A tryptophan on a surface loop marks one edge of the binding site on the SCP-like protein of Teladorsagia circumcincta, the target of this 70-residue minibinder. All structures and outcomes here are computed, so each verdict reflects a predicted interface and no measured affinity.

Target sequence: MLVPITIFFLVLKPASGHAAAHCSFRNGMTDEIRQIFVDKHNEIRSIVARGLAKDKDGGNAPKAANMLKVSYDCEVEENMMEWLRQCKWAHSSYKDRKGWGQNLYMVDARNLNKTRMAEQSVEAWFSELANHGVPRDNKLTWKVFEHGVGHYSQLAWHNSNKIGCGVMWCEKMTFVGCEYNPTGNYLGALIYEIGEPCTKCNCKGCTCNKEEGLCVSP

Starting binder: MAILFHIVVTKKGKKPIKIDWSDLDEFDLNNDDDDDDDDDDDDDEELKELLKKIKKYMKKQKKEMKKFLK

The predicted pose of the binder on its target:
Amino acid sequence: MLVPITIFFLVLKPASGHAAAHCSFRNGMTDEIRQIFVDKHNEIRSIVARGLAKDKDGGNAPKAANMLKVSYDCEVEENMMEWLRQCKWAHSSYKDRKGWGQNLYMVDARNLNKTRMAEQSVEAWFSELANHGVPRDNKLTWKVFEHGVGHYSQLAWHNSNKIGCGVMWCEKMTFVGCEYNPTGNYLGALIYEIGEPCTKCNCKGCTCNKEEGLCVSP
Amino acid sequence: MAILFHIVVTKKGKKPIKIDWSDLDEFDLNNDDDDDDDDDDDDDEELKELLKKIKKYMKKQKKEMKKFLK
Repeated sequence: MLVPITIFFLVLKPASGHAAAHCSFRNGMTDEIRQIFVDKHNEIRSIVARGLAKDKDGGNAPKAANMLKVSYDCEVEENMMEWLRQCKWAHSSYKDRKGWGQNLYMVDARNLNKTRMAEQSVEAWFSELANHGVPRDNKLTWKVFEHGVGHYSQLAWHNSNKIGCGVMWCEKMTFVGCEYNPTGNYLGALIYEIGEPCTKCNCKGCTCNKEEGLCVSP
Repeated sequence: MAILFHIVVTKKGKKPIKIDWSDLDEFDLNNDDDDDDDDDDDDDEELKELLKKIKKYMKKQKKEMKKFLK
């Protein structure tokens, strides 16, 4: 007596076209960790662009007219990982990172969970806005920088739209970093142009994600 | 713990200067010489003073980083 087995093929379409942050390198990073870094950056850039990010000096940071959505870049990641593998609590030279910007983070504990470190590092960099503040003109002067906002300012730098990150287990620390192409943190420049989201998406072929308030580069 | 040490300095009509950890001790602070000359180019003097402040700040941050490596 043969019992027919009905195989239900439930075709589930992805909820959205979230092209994952994917790299083929065997460097200790996973696509899950990569996705956390890119999602946290875009979450924060969206919160800033929509005028929802708390500033130290009352109210929120101003809305951004030209905030680009970041995408993940595997070449940038491998450069970051080359430095993290040295397990030296210092920045790499600009020459070694091809002039890309760099945010570093560490905890003096070994083998911490890498997905948690990805989240925790980005939140720590973002916290500088609420803790130290940026004046309402949104200009990164030396005076503003020296008060300790330079990780936030790179994270929210309008045109720093390619990122690559890493988490490294060192003997005496868990070591985290992100690199940014192109770099931000030009002293005397605006972190982003102030205005309603997407009103200055001026890159060739740029579109607007209206829900996020982010300009999307092709 | 998060520490940032990348800065790009630009002045109108001048090349961008990227501040680098590896060059920190090679900044020519001694080339300041307590120079009493009033340079006619205020942009160059302002840039020189800015770079001096950045170097001092970077030395302080490098000292803070050493606390965690020893």

The binder lays its N-terminal segment across the site and rests a helix against target Trp89, Trp142 and Phe145. Each mutant is compared with the parent sequence, meaning the best design so far.

## Mutant 1: position 3

Changing isoleucine 3 to leucine is predicted to be harmless but no improvement, so the parent sequence stays. This loop residue keeps its contact with target Trp89 and its backbone hydrogen bonds to Leu104 and His151. Leucine also reaches target Ala90 and His91, without evident benefit.

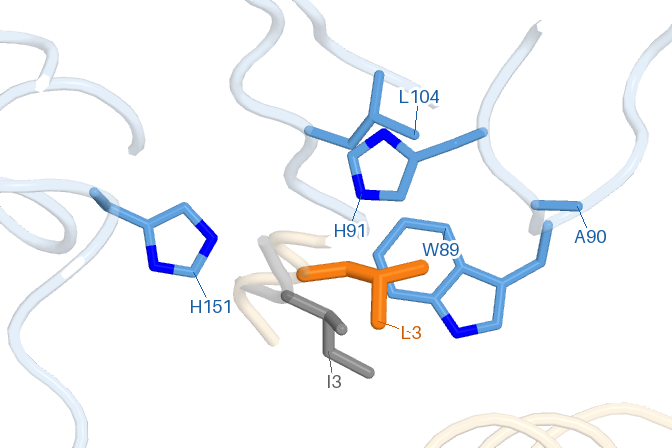
Isoleucine 3 to leucine near target Trp89, His91 and Leu104, with the old side chain gray, the new one orange and target residues blue. Each close-up shows one of several predicted models, with close polar atoms joined by dashes; the description keeps to bonds found in a majority of the models.

## Mutant 2: positions 8 and 57

With valine 8 to leucine and tyrosine 57 to arginine, predicted affinity is lower. In the parent sequence, strand residue Val8 pairs its backbone with target Asn185 and Leu187, while helical Tyr57 lies against target Trp142, Phe145 and Glu146. The mutant cannot be placed reliably, so contacts do not reveal which change is responsible.

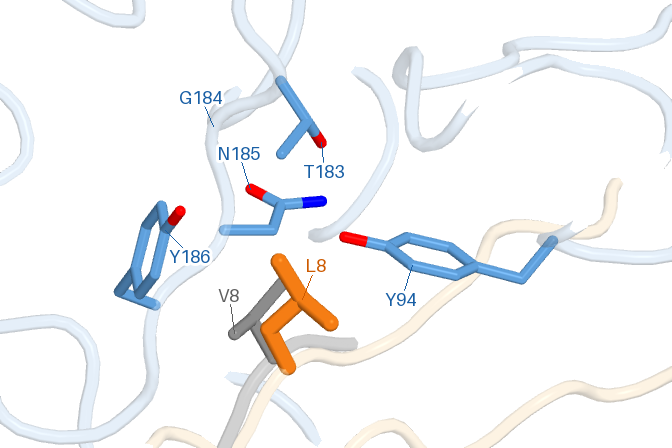
Valine 8 to leucine, with target Tyr94, Asn185 and Tyr186.

## Mutant 3: positions 2, 4 and 65

The combination of alanine 2 to aspartate, leucine 4 to methionine and methionine 65 to leucine comes out behind in the prediction. Binder loop residues Ala2 and Leu4 originally touch target His151, and the helix's Met65 covers target Trp89 and Ala90. The new binding geometry is too uncertain to explain the loss.

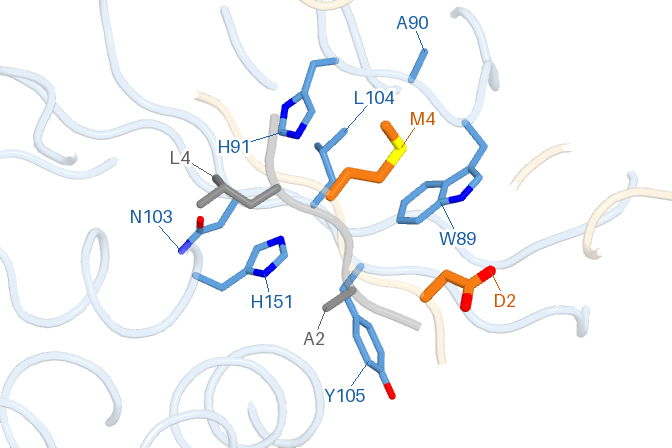
Leucine 4 to methionine and alanine 2 to aspartate, near target Trp89, Leu104 and His151.

## Mutant 4: positions 5 and 21

Together, phenylalanine 5 to tyrosine and tryptophan 21 to glutamate are predicted to be helpful, and both carry forward. The old loop residues both lean on target His91. Tyr5 instead settles against target Phe145 and His151, hydrogen-bonding to Glu128 and the Gly148 backbone, while binder Glu21 hydrogen-bonds to target His91. Each new side chain offers polar groups that find partners, so either could drive the gain.

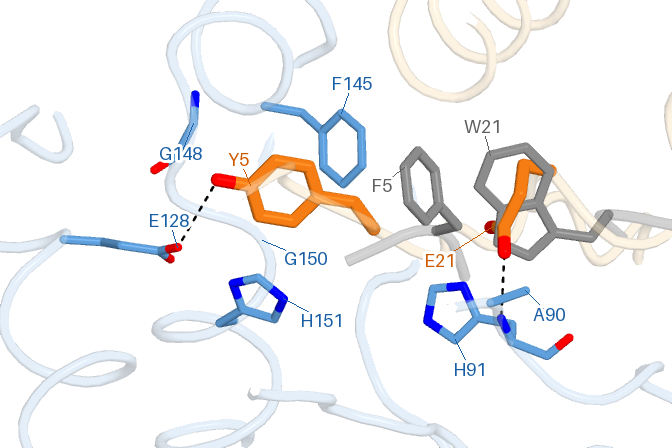
Phenylalanine 5 to tyrosine and tryptophan 21 to glutamate, with target His91, Glu128 and Phe145.

## Mutant 5: position 6

Histidine 6 to asparagine is inferior by the score. The smaller loop residue still hydrogen-bonds to target Gln154 and adds Thr183, but loses its packing and hydrogen bond with target Gln102. Binder Tyr5 also lets go of target Glu128. Asparagine may fill this polar recess less well.

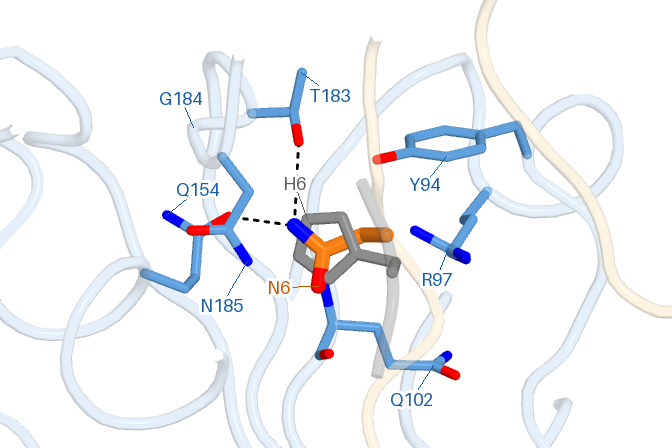
Histidine 6 to asparagine, among target Tyr94, Gln102, Gln154 and Thr183.

## Mutant 6: position 10

After changing threonine 10 to glutamine, predicted affinity is higher, giving a new parent sequence. Either loop residue rests on target Tyr186, so the local contact does not explain the gain. It may be indirect: binder Met1 picks up target Trp89 and a backbone hydrogen bond to Met106, and binder Val9 meets target Leu187.

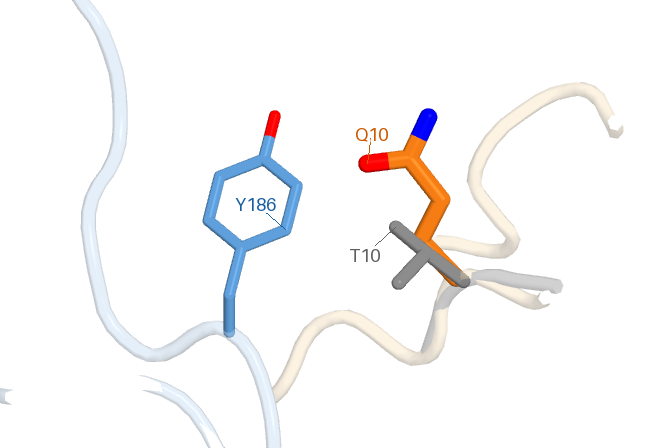
Threonine 10 to glutamine, beside target Tyr186.

## Mutant 7: positions 1 and 50

Pairing methionine 1 to glycine with leucine 50 to arginine is predicted to be very harmful. Without a side chain, the binder's first residue loses its hold on target Trp89 and Met106. On the helix, Arg50 keeps target Leu187 but gives up Trp142. Lost hydrophobic packing at either place is a plausible cause.

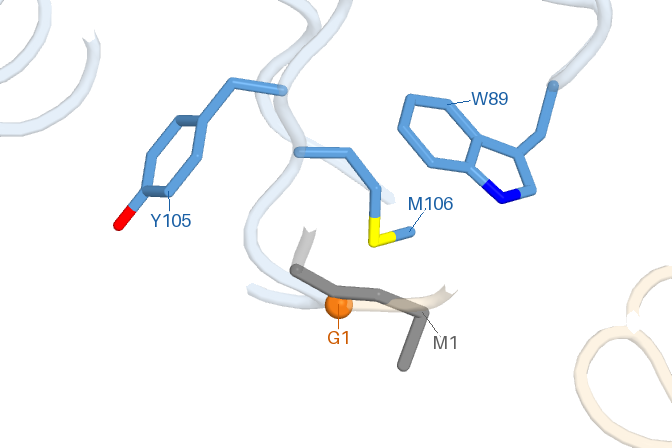
Methionine 1 to glycine, with target Trp89, Tyr105 and Met106.

## Mutant 8: positions 6 and 7

Histidine 6 to glutamate plus isoleucine 7 to alanine comes out far behind in the prediction. Glu6 trades a hydrogen bond with target Gln154 for a salt bridge with Arg97. On the strand, Ala7 no longer reaches target Trp142, and binder Lys18 separates from target Gly99. Alanine may leave a hydrophobic patch underfilled, although the two changes are not separated here.

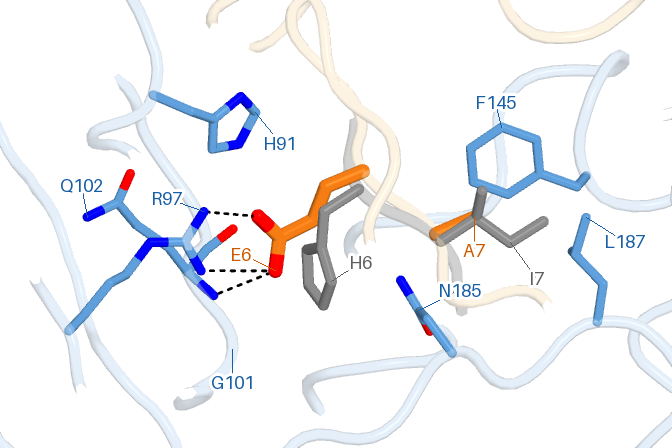
Histidine 6 to glutamate and isoleucine 7 to alanine, with target Arg97, Phe145 and Leu187.

## Mutant 9: positions 6, 20 and 69

A mutant carrying histidine 6 to glutamate, aspartate 20 to asparagine and leucine 69 to methionine is superior by the score and becomes the parent sequence. Glu6 takes over the salt bridge to target Arg97 from binder Asp20, whose neutral replacement hydrogen-bonds to the backbone of target Ser92. Near the helix end, Met69 maintains contact with target Trp89.

Glu6 is therefore acceptable in this setting. Mutant 8 may suffer from Ala7, or from placing two acids near the same arginine.

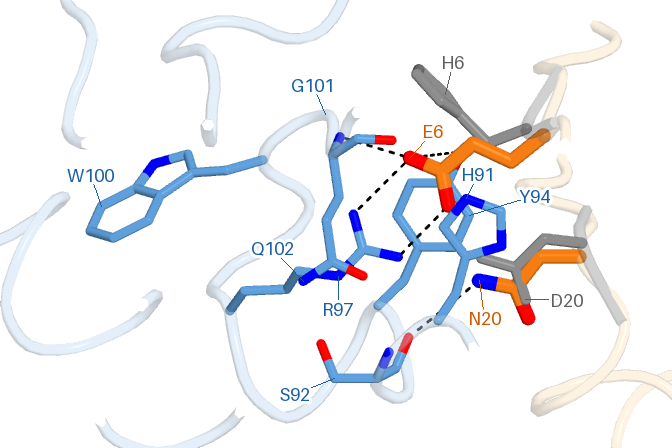
Histidine 6 to glutamate and aspartate 20 to asparagine, with target Ser92, Tyr94 and Arg97.

## Mutant 10: positions 6 and 18

With glutamate 6 to glutamine and lysine 18 to tryptophan, predicted affinity is much lower. Glutamine has glutamate's shape without its charge, and loses both the bridge to target Arg97 and the bond to the Gln102 backbone. On the second strand, Trp18 preserves lysine's contacts with target Tyr94 and Gly99. This points to position 6, though tryptophan's bulk could contribute.

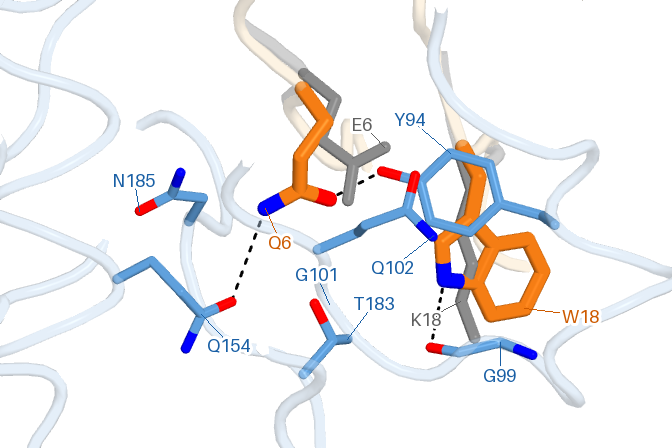
Glutamate 6 to glutamine and lysine 18 to tryptophan, with target Tyr94, Gly99 and Gln154.

## Mutant 11: positions 6, 7 and 21

Glutamate 6 to proline, isoleucine 7 to glutamine and glutamate 21 to aspartate make a design far inferior by the score. The binder shifts: Pro6 occupies the hydrophobic patch at target Phe145 and Leu187, while binder Gln7 turns toward target Arg97. The shorter Asp21 loses the hydrogen bonds to target His91. Reversing the polar and nonpolar order at positions 6 and 7 may push the segment out of register.

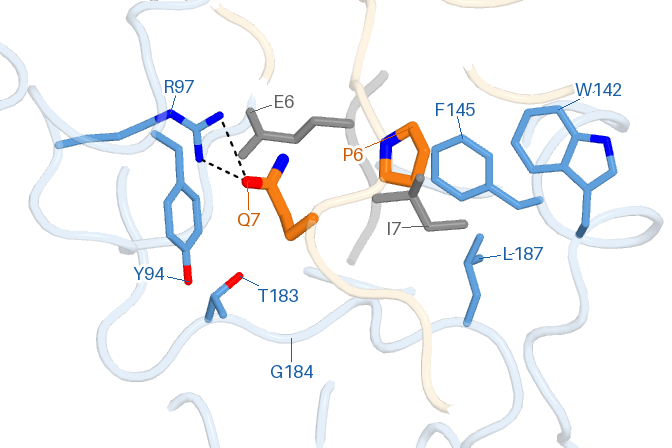
Glutamate 6 to proline and isoleucine 7 to glutamine, with target Arg97, Trp142, Phe145 and Leu187.

## Mutant 12: positions 6 and 20

Changing glutamate 6 to arginine and asparagine 20 to glutamate is predicted to be strongly harmful. The binder moves again, with Arg6 lying against target Tyr94 and Tyr186 and the salt bridge gone. Glu20 retains target Tyr94 but loses His91 and Ser92. Repulsion between the new arginine and target Arg97 is a likely contributor.

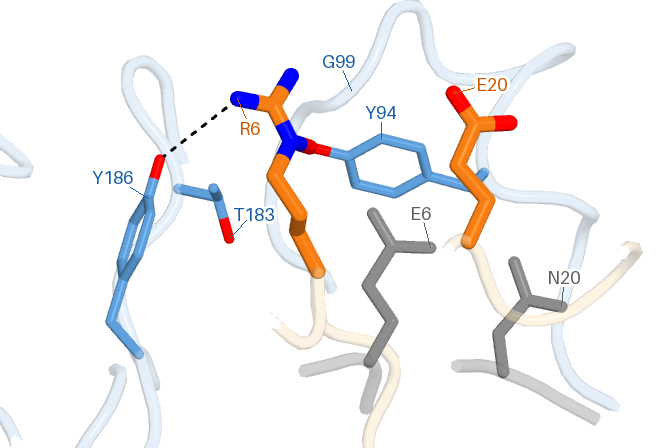
Glutamate 6 to arginine and asparagine 20 to glutamate near target Tyr94 and Tyr186, with the old binder overlaid on the new pose.

## Mutant 13: positions 2 and 65

Alanine 2 to proline with methionine 65 to alanine comes out ahead in the prediction, and both changes are kept. Pro2 preserves a backbone hydrogen bond to target Trp89. Ala65 leaves target Ala90 and only grazes Trp89, while binder Phe68 gains contact with target Asp108. Proline may stiffen the terminus, or the smaller alanine may let the helix settle differently.

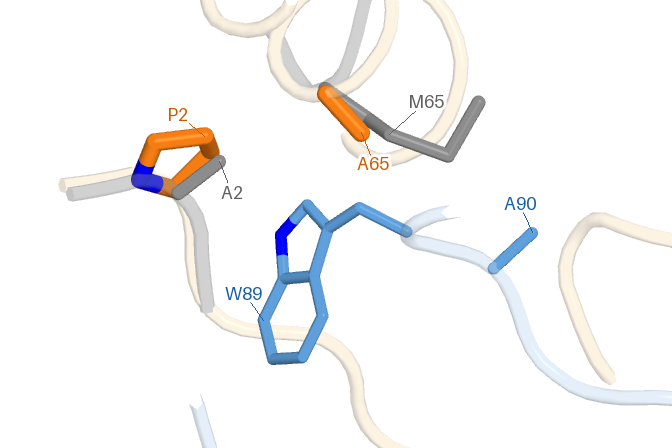
Methionine 65 to alanine and alanine 2 to proline, beside target Trp89 and Ala90.

## Mutant 14: positions 7 and 20

For isoleucine 7 to leucine combined with asparagine 20 to glutamate, predicted affinity is far lower. Leu7 keeps target Phe145 and Leu187 and even adds Trp142. Glu20 moves from target His91 and Ser92 toward Ser93, while binder Glu6 loses target Tyr94. An acid at position 20 may disturb Glu6, but leucine's different branching could also matter.

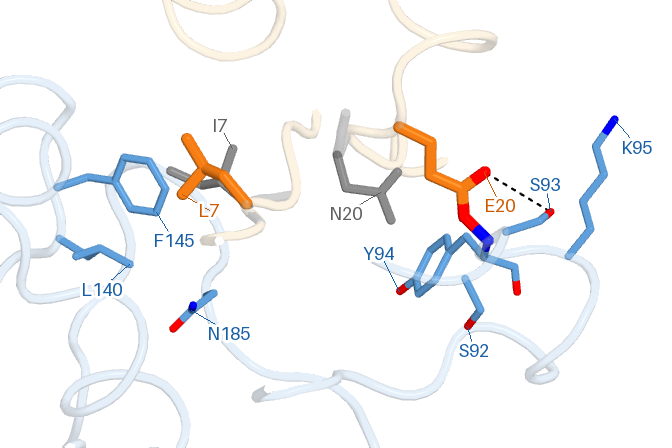
Isoleucine 7 to leucine and asparagine 20 to glutamate, with target Ser93, Tyr94 and Phe145.

## Mutant 15: positions 33 and 46

Aspartate 33 to phenylalanine with glutamate 46 to lysine comes out about level in the prediction, and neither is kept. The loop and helix positions make no lasting contact with the target before or after, which probably explains their tolerance of such different chemistry.

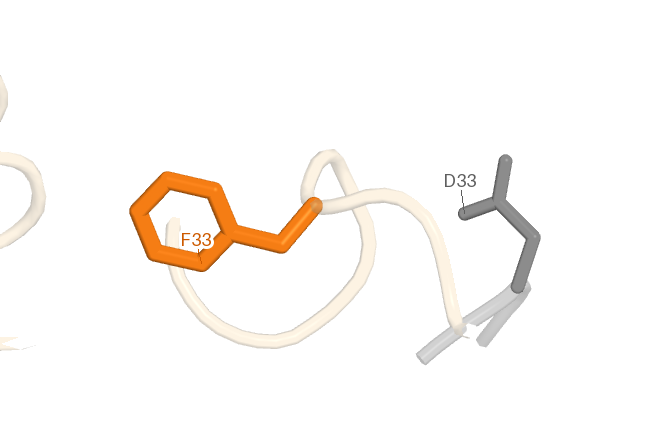
Aspartate 33 to phenylalanine, with the old binder overlaid on the new pose and no target residue near enough to draw.

## What the predictions favor

Mutant 13 is the best design overall, far superior to the start by the score and with a confidently predicted interface. It carries the new residues Pro2, Tyr5, Glu6, Gln10, Asn20, Glu21, Ala65 and Met69.

Final binder: MPILYEIVVQKKGKKPIKINESDLDEFDLNNDDDDDDDDDDDDDEELKELLKKIKKYMKKQKKEAKKFMK

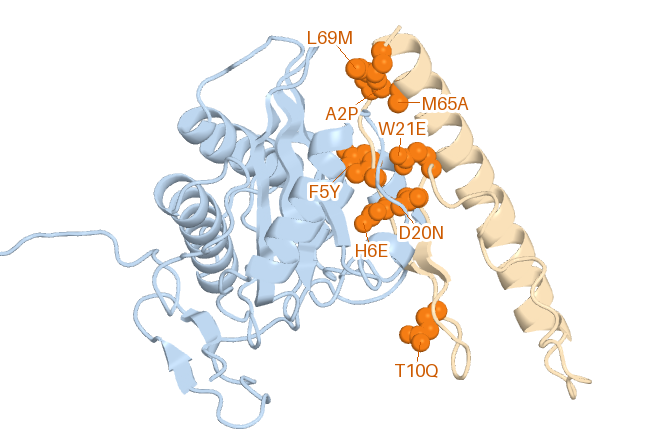
The final complex, with the target pale blue, the binder pale orange and side chains that differ from the start as orange spheres.

The predictions favor an N-terminal segment with mixed chemistry: tyrosine at 5 facing target Glu128, glutamate at 6 paired with target Arg97, isoleucine at 7 over target Phe145 and Leu187, and valine at 8 bonded through its backbone. Glutamine at 10 is the only gain isolated by a single change. Along the target's His91 loop, the favored pair is neutral asparagine at 20 and glutamate at 21.

Around this core, the favored binder keeps Met1 on target Met106, holds Leu50 and Tyr57 against target Trp142, and combines proline at 2 with a small residue at 65. Although the evidence comes mostly from combined changes, the predictions argue against neutralizing or reversing the charge of Glu6, pairing it with an acid at 20, replacing Ile7, or putting arginine on the helix face that meets target Trp142.